Target, a lipoprotein from Pseudonocardiaceae: MAATVALVLAGAPAATAAPESVTKELHIEYGASVFHGTVTFSNRTVTIDGTLHAVGCRFIWGDSYAKSNYLGSGSSKQHCNKNHPIHVPVPADVAGGATLLKVFLDAPGAGQGHTEKWVYRDF

Starting binder, a nanobody (VHH): QVQLVESGGGLVQAGGSLRLSCAVSGRTFIIRATGWFRQAPGKEREFVATIRKKDGSTLYADSVKGRFTISRDTAKNMVFLQMNSLKIEDTALYYCAVNLTWDTAGLQEPEDYNYWGQGTQVTVSS

Modelled complex:
């Protein structure tokens, strides 16, 4: 019996499209300063988007990693005593992009501190 | 994350020279540019010069072009400001600062810089 169906290899499902990005919520406080927003893991970039409520002079910045390997950094400008929209691209120029972004709500002066949060793509 | 310490300030007569140093420590690999600013009493902090890490390119305020030179020693994480032909109006507290922004258009405004040193005083007498 010559079955010809070649087949549809129809049993092979079409590959479902992988998500093009993964977005995570982010909330950081440092004293009275607050950042609310998101972190979006894309193929070669991680992006911080949101609003910074700055009391004093503050900036938001981050470091991207693939597992333990540092990939790059990006930062906002300083904002002082205001609410300001934030859009910070952080490079992650490797296949598959970053799996971790370390985000800092930081201050410019010597001896001032910061708050650090770790955002994982897959957790 | 990054600490900056300026040195080399002092009292100098007009027409003299000084060399300022900025020692940079901590996570220095995240720095994209290092600049110098100055602030005279009663005035706003003003841009002096900057040097970009990637290609060593420089930018100067018009008031110091031809008299000041910014340079670096990347092996020692040092940035320098050579100040020649000093004038009384160069009297100020001089700060170094670093930029971390991946997209670094500008670099002439204080808000473009993330971490700052405490400053070193330069006083030019007649």
């Amino acid at each position: 019996m010559a079955a010809t169906v070649a087949l549809v290899l129809a049993g092979a499902p079409a590959a479902t499209a992988a998500p093009e990005s993964v977005t995570k919520e982010l909330h950081i406080e440092y004293g009275a300063s607050v950042f609310h927003g998101t972190v979006t893991f894309s193929n070669r970039t991680v992006t911080i988007d949101g609003t910074l409520h700055a009391v004093g002079c503050r900036f938001i910045w981050g470091d991207s990693y693939a597992k333990s390997n540092y990939l790059g950094s990006g930062s906002s400008k300083q904002h002082c005593n205001k609410n300001h929209p934030i859009h910070v691209p952080v490079p992650a120029d490797v296949a598959g992009g970053a799996t971790l972004l370390k985000v800092f709500l930081d201050a410019p002066g010597a001896g001032q501190g910061h708050t650090e949060k770790w955002v994982y793509r897959d957790f | 994350q990054v600490q900056l310490v300026e040195s080399g300030g002092g009292l100098v007569q007009a027409g003299g020279s000084l060399r300022l140093s900025c020692a940079v420590s901590g996570r220095t690999f995240i720095i994209r540019a290092t600049g110098w600013f100055r602030q005279a009493p009663g005035k706003e902090r003003e841009f002096v010069a900057t040097i970009r890490k990637k290609d060593g390119s420089t930018l100067y305020a018009d008031s110091v072009k031809g008299r000041f030179t910014i340079s670096r020693d990347t092996a020692k994480n040092m940035v320098f400001l050579q100040m020649n032909s000093l004038k009384i109006e160069d009297t100020a507290l001089y700060y170094c600062a670093v930029n971390l922004t991946w997209d670094t258009a500008g670099l002439q405004e204080p808000e473009d810089y993330n971490y700052w040193g405490q400053g070193t005083q330069v006083t030019v007498s007649s």

The site was mostly a strand surface, with the target's aromatics F59, W61, Y70 and F104, its acidic D63 and D106, and a stretch from S73 that ran into a loop at S76, K77 and Q78. The nanobody covered it with CDR1, CDR3 and a few framework residues, including Q1. Numbering is sequential along each chain and follows no antibody scheme.

All structures and binding effects here are computed estimates, which only experiments could confirm. Each mutant was made from, and compared with, the template, meaning the best design up to that point.

## Mutant 1: T101Y/Y115I

In CDR3, T101 hydrogen-bonded to the backbone of target S75. Y115 lay against target F59 and D106 and hydrogen-bonded to W61 and D106. The prediction flagged T101Y/Y115I for a possible large affinity loss.

The mutant could not be placed reliably on the target. Removing the ring at 115 may have emptied an aromatic contact, or tyrosine may have been too bulky at 101; the pair could not separate these. The template stayed.

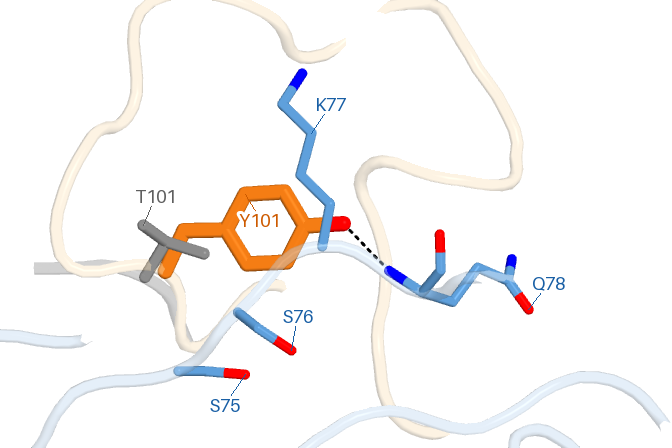
T101Y beside target S75, S76, K77 and Q78, with the old side chain in gray, the new one in orange and target residues in blue. These views use one predicted model apiece and draw its polar contacts as dashes; the text follows the consensus of the predictions, so the two can differ.

## Mutant 2: R32K/Y113W

R32 in CDR1 hydrogen-bonded to the backbone of target S73, and Y113 in CDR3 made a backbone hydrogen bond to target Q78. The mutant's predicted affinity seemed about the same as the template's.

K32 only grazed target Y70, and W113 only grazed Q78. Binder I30 also lost touch with target S73, and binder W102 with P89. The contacts do not explain why these losses cost so little. Neither edit was kept.

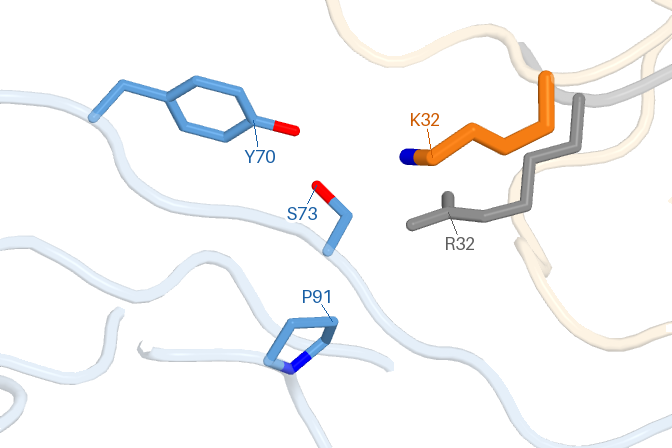
R32K with target Y70, S73 and P91.

## Mutant 3: W102V

W102 in CDR3 rested on the target's P89 and P91. Relative to the template, W102V was predicted to bind about equally well.

Valine made only faint contact with target S73, G74, S75 and P89, and binder Y113 lost its bond to Q78. Tryptophan often stacks well on prolines, but here it apparently contributed little. The template kept W102.

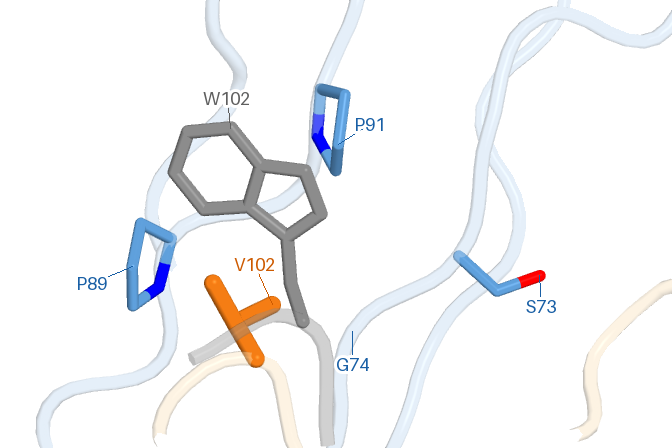
W102V with target S73, G74, P89 and P91.

## Mutant 4: N114D

N114 in CDR3 sat against target F59 and hydrogen-bonded to S75 and the backbone of S76. N114D drew a flag for a possible large drop in computed affinity.

No dependable binding mode emerged. Aspartate is nearly the same shape as asparagine, but it replaces a hydrogen-bond donor with a negative charge, which would plausibly be costly to bury beside a phenyl ring. The edit was dropped.

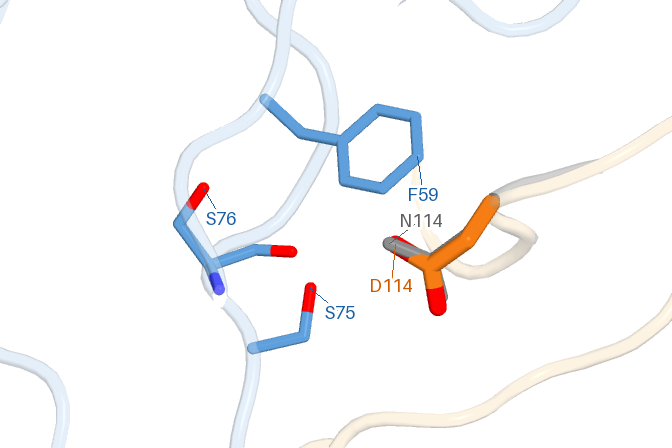
N114D laid onto the earlier design's pose, with target F59, S75 and S76.

## Mutant 5: R32S/D112S

R32 bonded to the backbone of target S73, while D112 in CDR3 formed a salt bridge with target K77. Seemingly, modelled affinity was about level with the template's.

S32 had no lasting contact with the target, and S112 just brushed K77. However, binder E109 picked up a salt bridge to that lysine, so a neighbouring acid may have covered for the missing one. The template was unchanged.

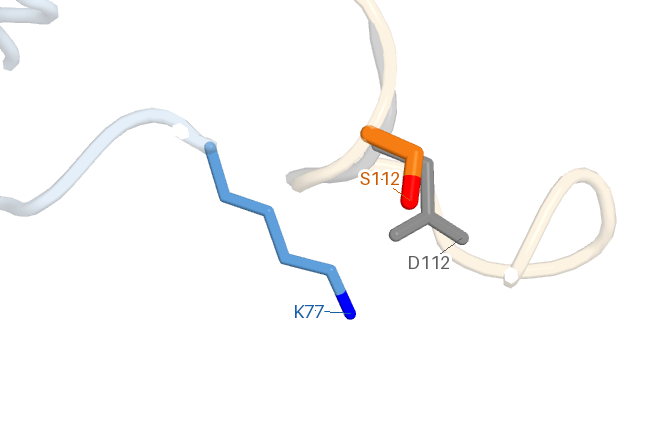
D112S with target K77.

## Mutant 6: R27G

R27 in CDR1 formed a salt bridge with target D63. Relative to the template, R27G probably bound worse, according to the prediction.

The complex had no well-defined arrangement. Glycine removed the charge pair and may also have loosened CDR1, so either effect could have contributed. R27 stayed.

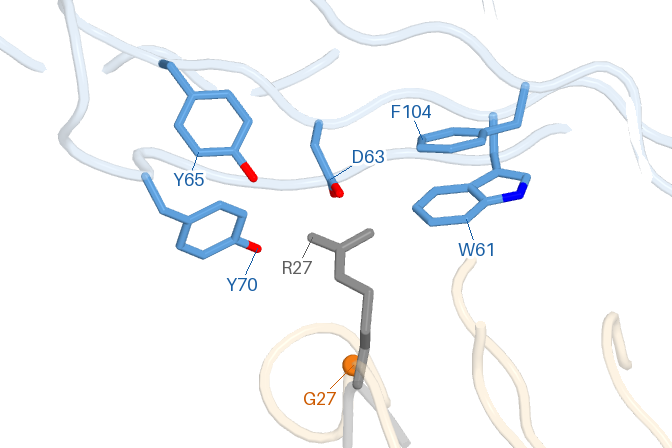
R27G with target W61, D63, Y65, Y70 and F104.

## Mutant 7: F29Y/Y115F

F29 in CDR1 leaned on target Y70. Y115 touched target F59 and D106, with hydrogen bonds to W61 and D106. The flag on F29Y/Y115F was a possible large gain in predicted affinity.

Y29 kept the contact with Y70, and F115 nestled against F59, W61 and D106 without the old hydrogen bonds. Binder Q1 gained a hydrogen bond to target D106 and closer contact with target H114. Losing the hydroxyl at 115 may have freed D106 for Q1, although neither edit was tested alone. This mutant became the template.

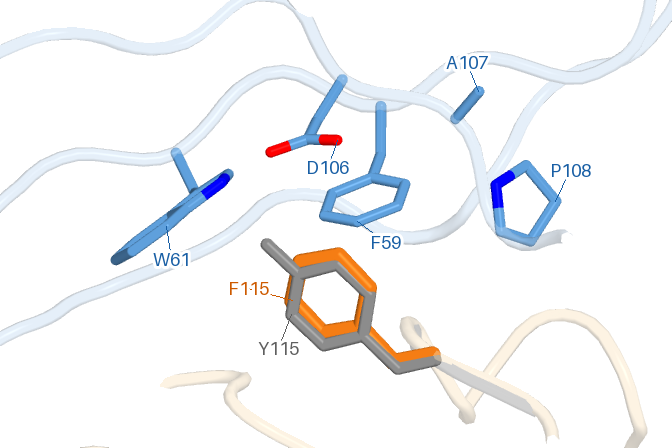
Y115F with target F59, W61, D106, A107 and P108.

## Mutant 8: Y113V

Y113 held target Q78 through a backbone hydrogen bond. The Y113V mutant's expected affinity appeared to match that of the new template.

V113 kept the bond, which suggests that the ring mattered little. Binder I30 lost contact with target S73, and binder N114 lost its bond to the S76 backbone, without evident cost. Y113 was retained.

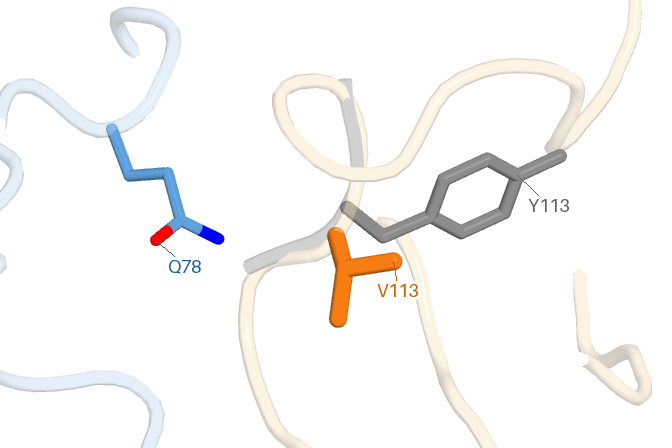
Y113V with target Q78.

## Mutant 9: Y29I

Y29 lay against target Y70. Compared with the template, Y29I was predicted to bind far worse.

I29 touched target W61 instead, and binder I30 took over the contact with Y70. Binder Q1 lost its hold on target D106 and H114. A branched aliphatic side chain probably could not replace the flat ring against Y70, and the resulting shift in CDR1 may have disturbed the N-terminus. The edit was discarded.

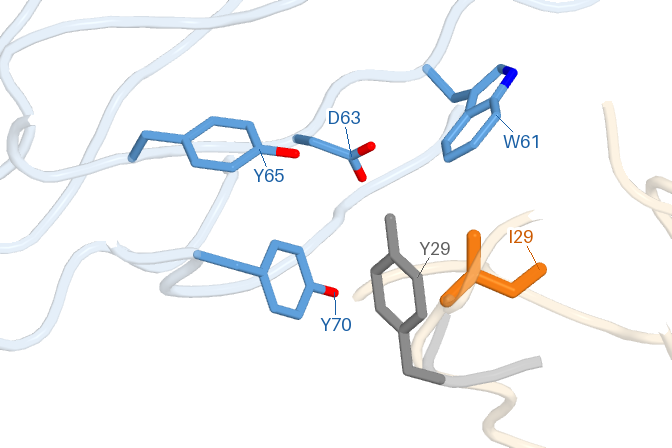
Y29I with target W61, D63, Y65 and Y70.

## Mutant 10: Y29F/E111H

Y29 contacted target Y70, and E111 in CDR3 made a backbone-to-backbone hydrogen bond with target Q78. Y29F/E111H was flagged for a possible large loss of modelled affinity.

F29 still met Y70, while H111 rested against target K77 and lacked the Q78 bond. Losing that backbone pairing, along with a negative charge near a lysine, is a plausible cause. The missing hydroxyl at 29 could also have mattered. Neither edit was carried forward.

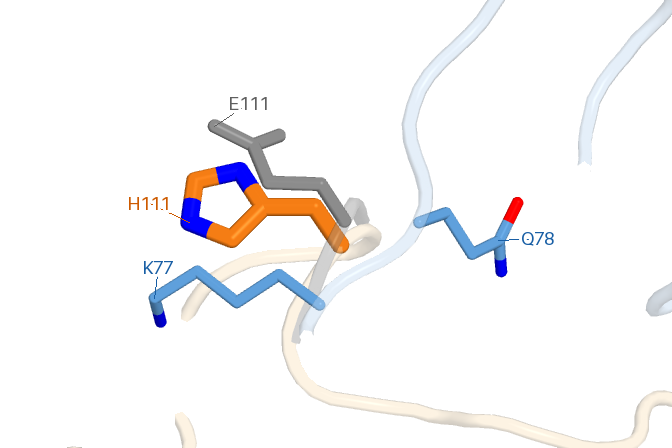
E111H with target K77 and Q78.

## Mutant 11: I30A/N114H

I30 in CDR1 sat on target W61 and S73. N114 touched target F59 and bonded to S75 and the S76 backbone. This mutant's computed affinity was seemingly lower than the template's.

A30 hardly reached target W61, Y70 or S73. The binder's new H114 preserved the asparagine's hydrogen bonds and lay against F59 and S75. Binder R27 gained contact with W61, but binder W116 lost its backbone bond to target P108. Reduced hydrophobic cover at 30 may explain the decline, though the larger histidine could have nudged W116. The template stood.

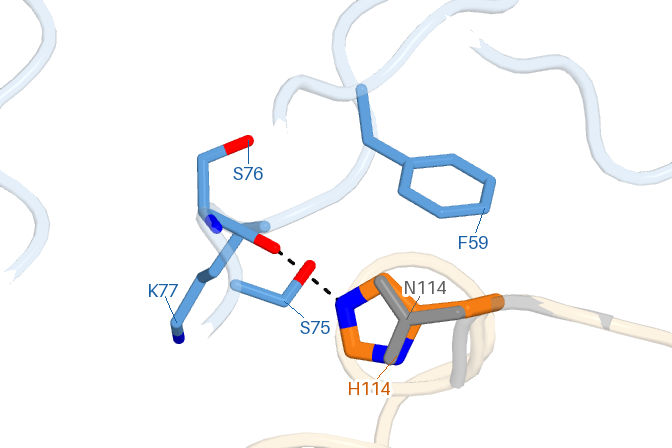
N114H with target F59, S75, S76 and K77.

## Mutant 12: F115M

F115 fitted against target F59, W61 and D106. Relative to the template, F115M probably bound much more weakly, going by the prediction.

Its position on the target was uncertain. Methionine is hydrophobic and of similar size, so this single edit suggests that the site favored a rigid aromatic ring. F115 stayed.

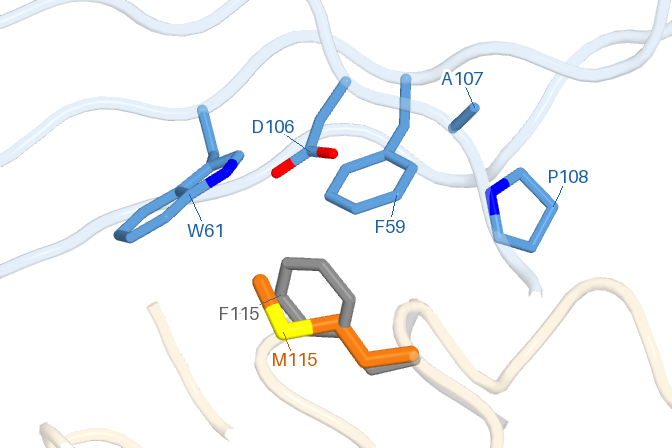
F115M with target F59, W61, D106, A107 and P108.

## Mutant 13: L100I/F115L

L100 in CDR3 touched target W61, and F115 touched F59, W61 and D106. The prediction raised a flag on L100I/F115L for a possible large fall in affinity.

I100 kept W61 and added target S75, but L115 reached only F59. Binder Q1 again let go of target D106 and H114. This fits a need for a ring at 115, although L100I may have shared the cost. Both edits were dropped.

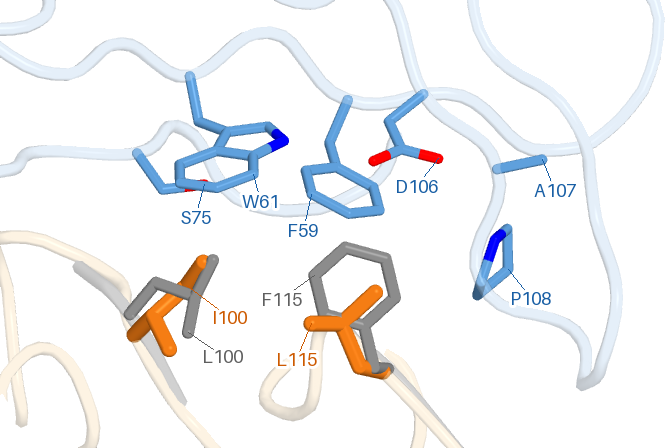
L100I/F115L with target F59, W61, S75, D106, A107 and P108.

## Mutant 14: T101I

In the current template, T101 simply rested against target S75. The T101I mutant's predicted affinity appeared higher.

I101 spread across target S75, S76 and K77. Next door, binder W102 gained contact with target V90, and binder D103 with P89. Isoleucine keeps threonine's branched shape while adding nonpolar surface, which probably seated this part of CDR3 more snugly. It became the template.

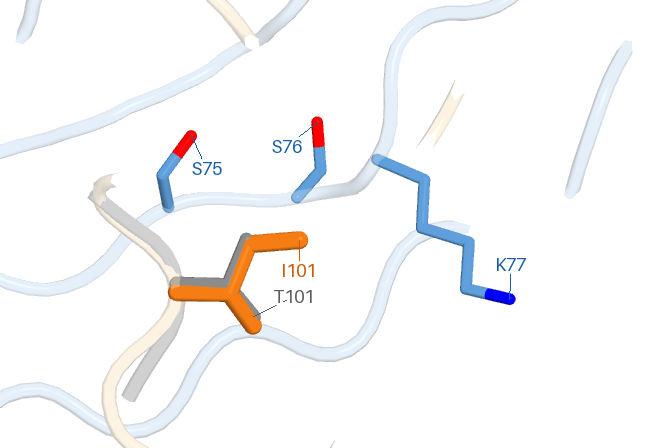
T101I with target S75, S76 and K77.

## Mutant 15: R32K

R32 hydrogen-bonded to the backbone of target S73. Relative to the template, R32K was predicted to bind better.

K32 kept that bond and added one to S73 itself, perhaps because its compact amino group fitted the serine better. In mutant 2, the same edit had made neither bond and the pair brought no predicted gain, so the benefit may have depended on the newer template or the absence of Y113W. The edit was kept.

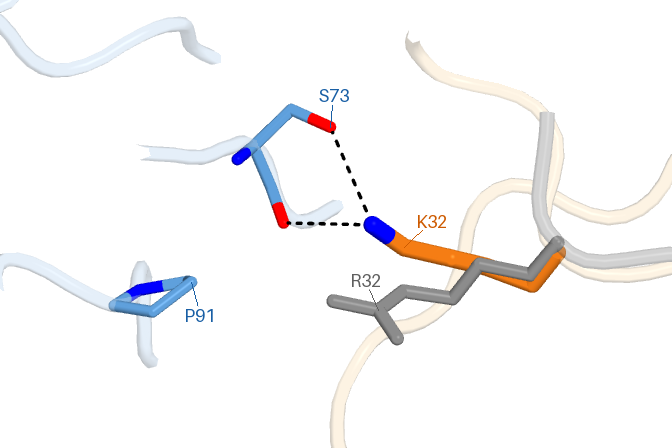
R32K with target S73 and P91.

## The resulting design

Mutant 15, carrying F29Y/R32K/T101I/Y115F, was the best overall. Its interface was modelled with confidence, and it was predicted to bind far better than the starting nanobody.

Final sequence: QVQLVESGGGLVQAGGSLRLSCAVSGRTYIIKATGWFRQAPGKEREFVATIRKKDGSTLYADSVKGRFTISRDTAKNMVFLQMNSLKIEDTALYYCAVNLIWDTAGLQEPEDYNFWGQGTQVTVSS

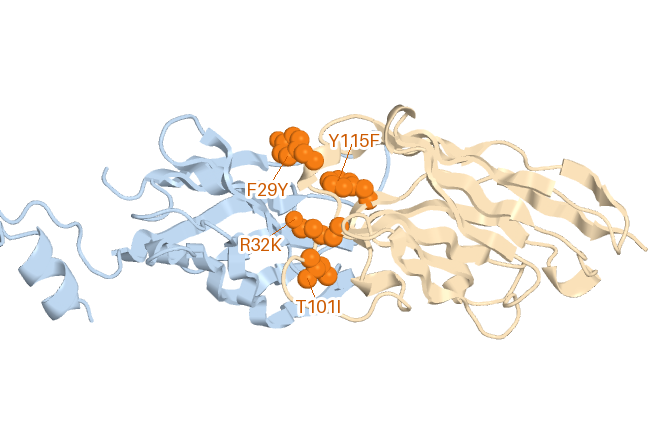
The whole final complex, with the target in pale blue, the binder in pale orange and side chains that differ from the start as orange spheres.

## What this target wants

The predictions favored aromatic rings at binder position 115, beside target F59, W61 and D106, and at 29, against target Y70. Phenylalanine at 115 with tyrosine at 29 was the best pairing tried, and every mutant with a non-aromatic residue at either position fared far worse. They also favored arginine at 27 for target D63, isoleucine at 101 along target S75 to K77, and, in the final context, lysine at 32 for target S73. Binder 114 appeared to need a neutral side chain able to donate hydrogen bonds near target S75 and S76.

Less certainly, since the evidence came from paired edits, the predictions favored keeping the binder's hydrophobic I30 and its E111, with the backbone bond to target Q78. Binder positions 102, 112 and 113 looked tolerant of the substitutions tried. The clearest things to avoid were a negative charge at 114, glycine at 27 and the loss of either ring at 29 or 115.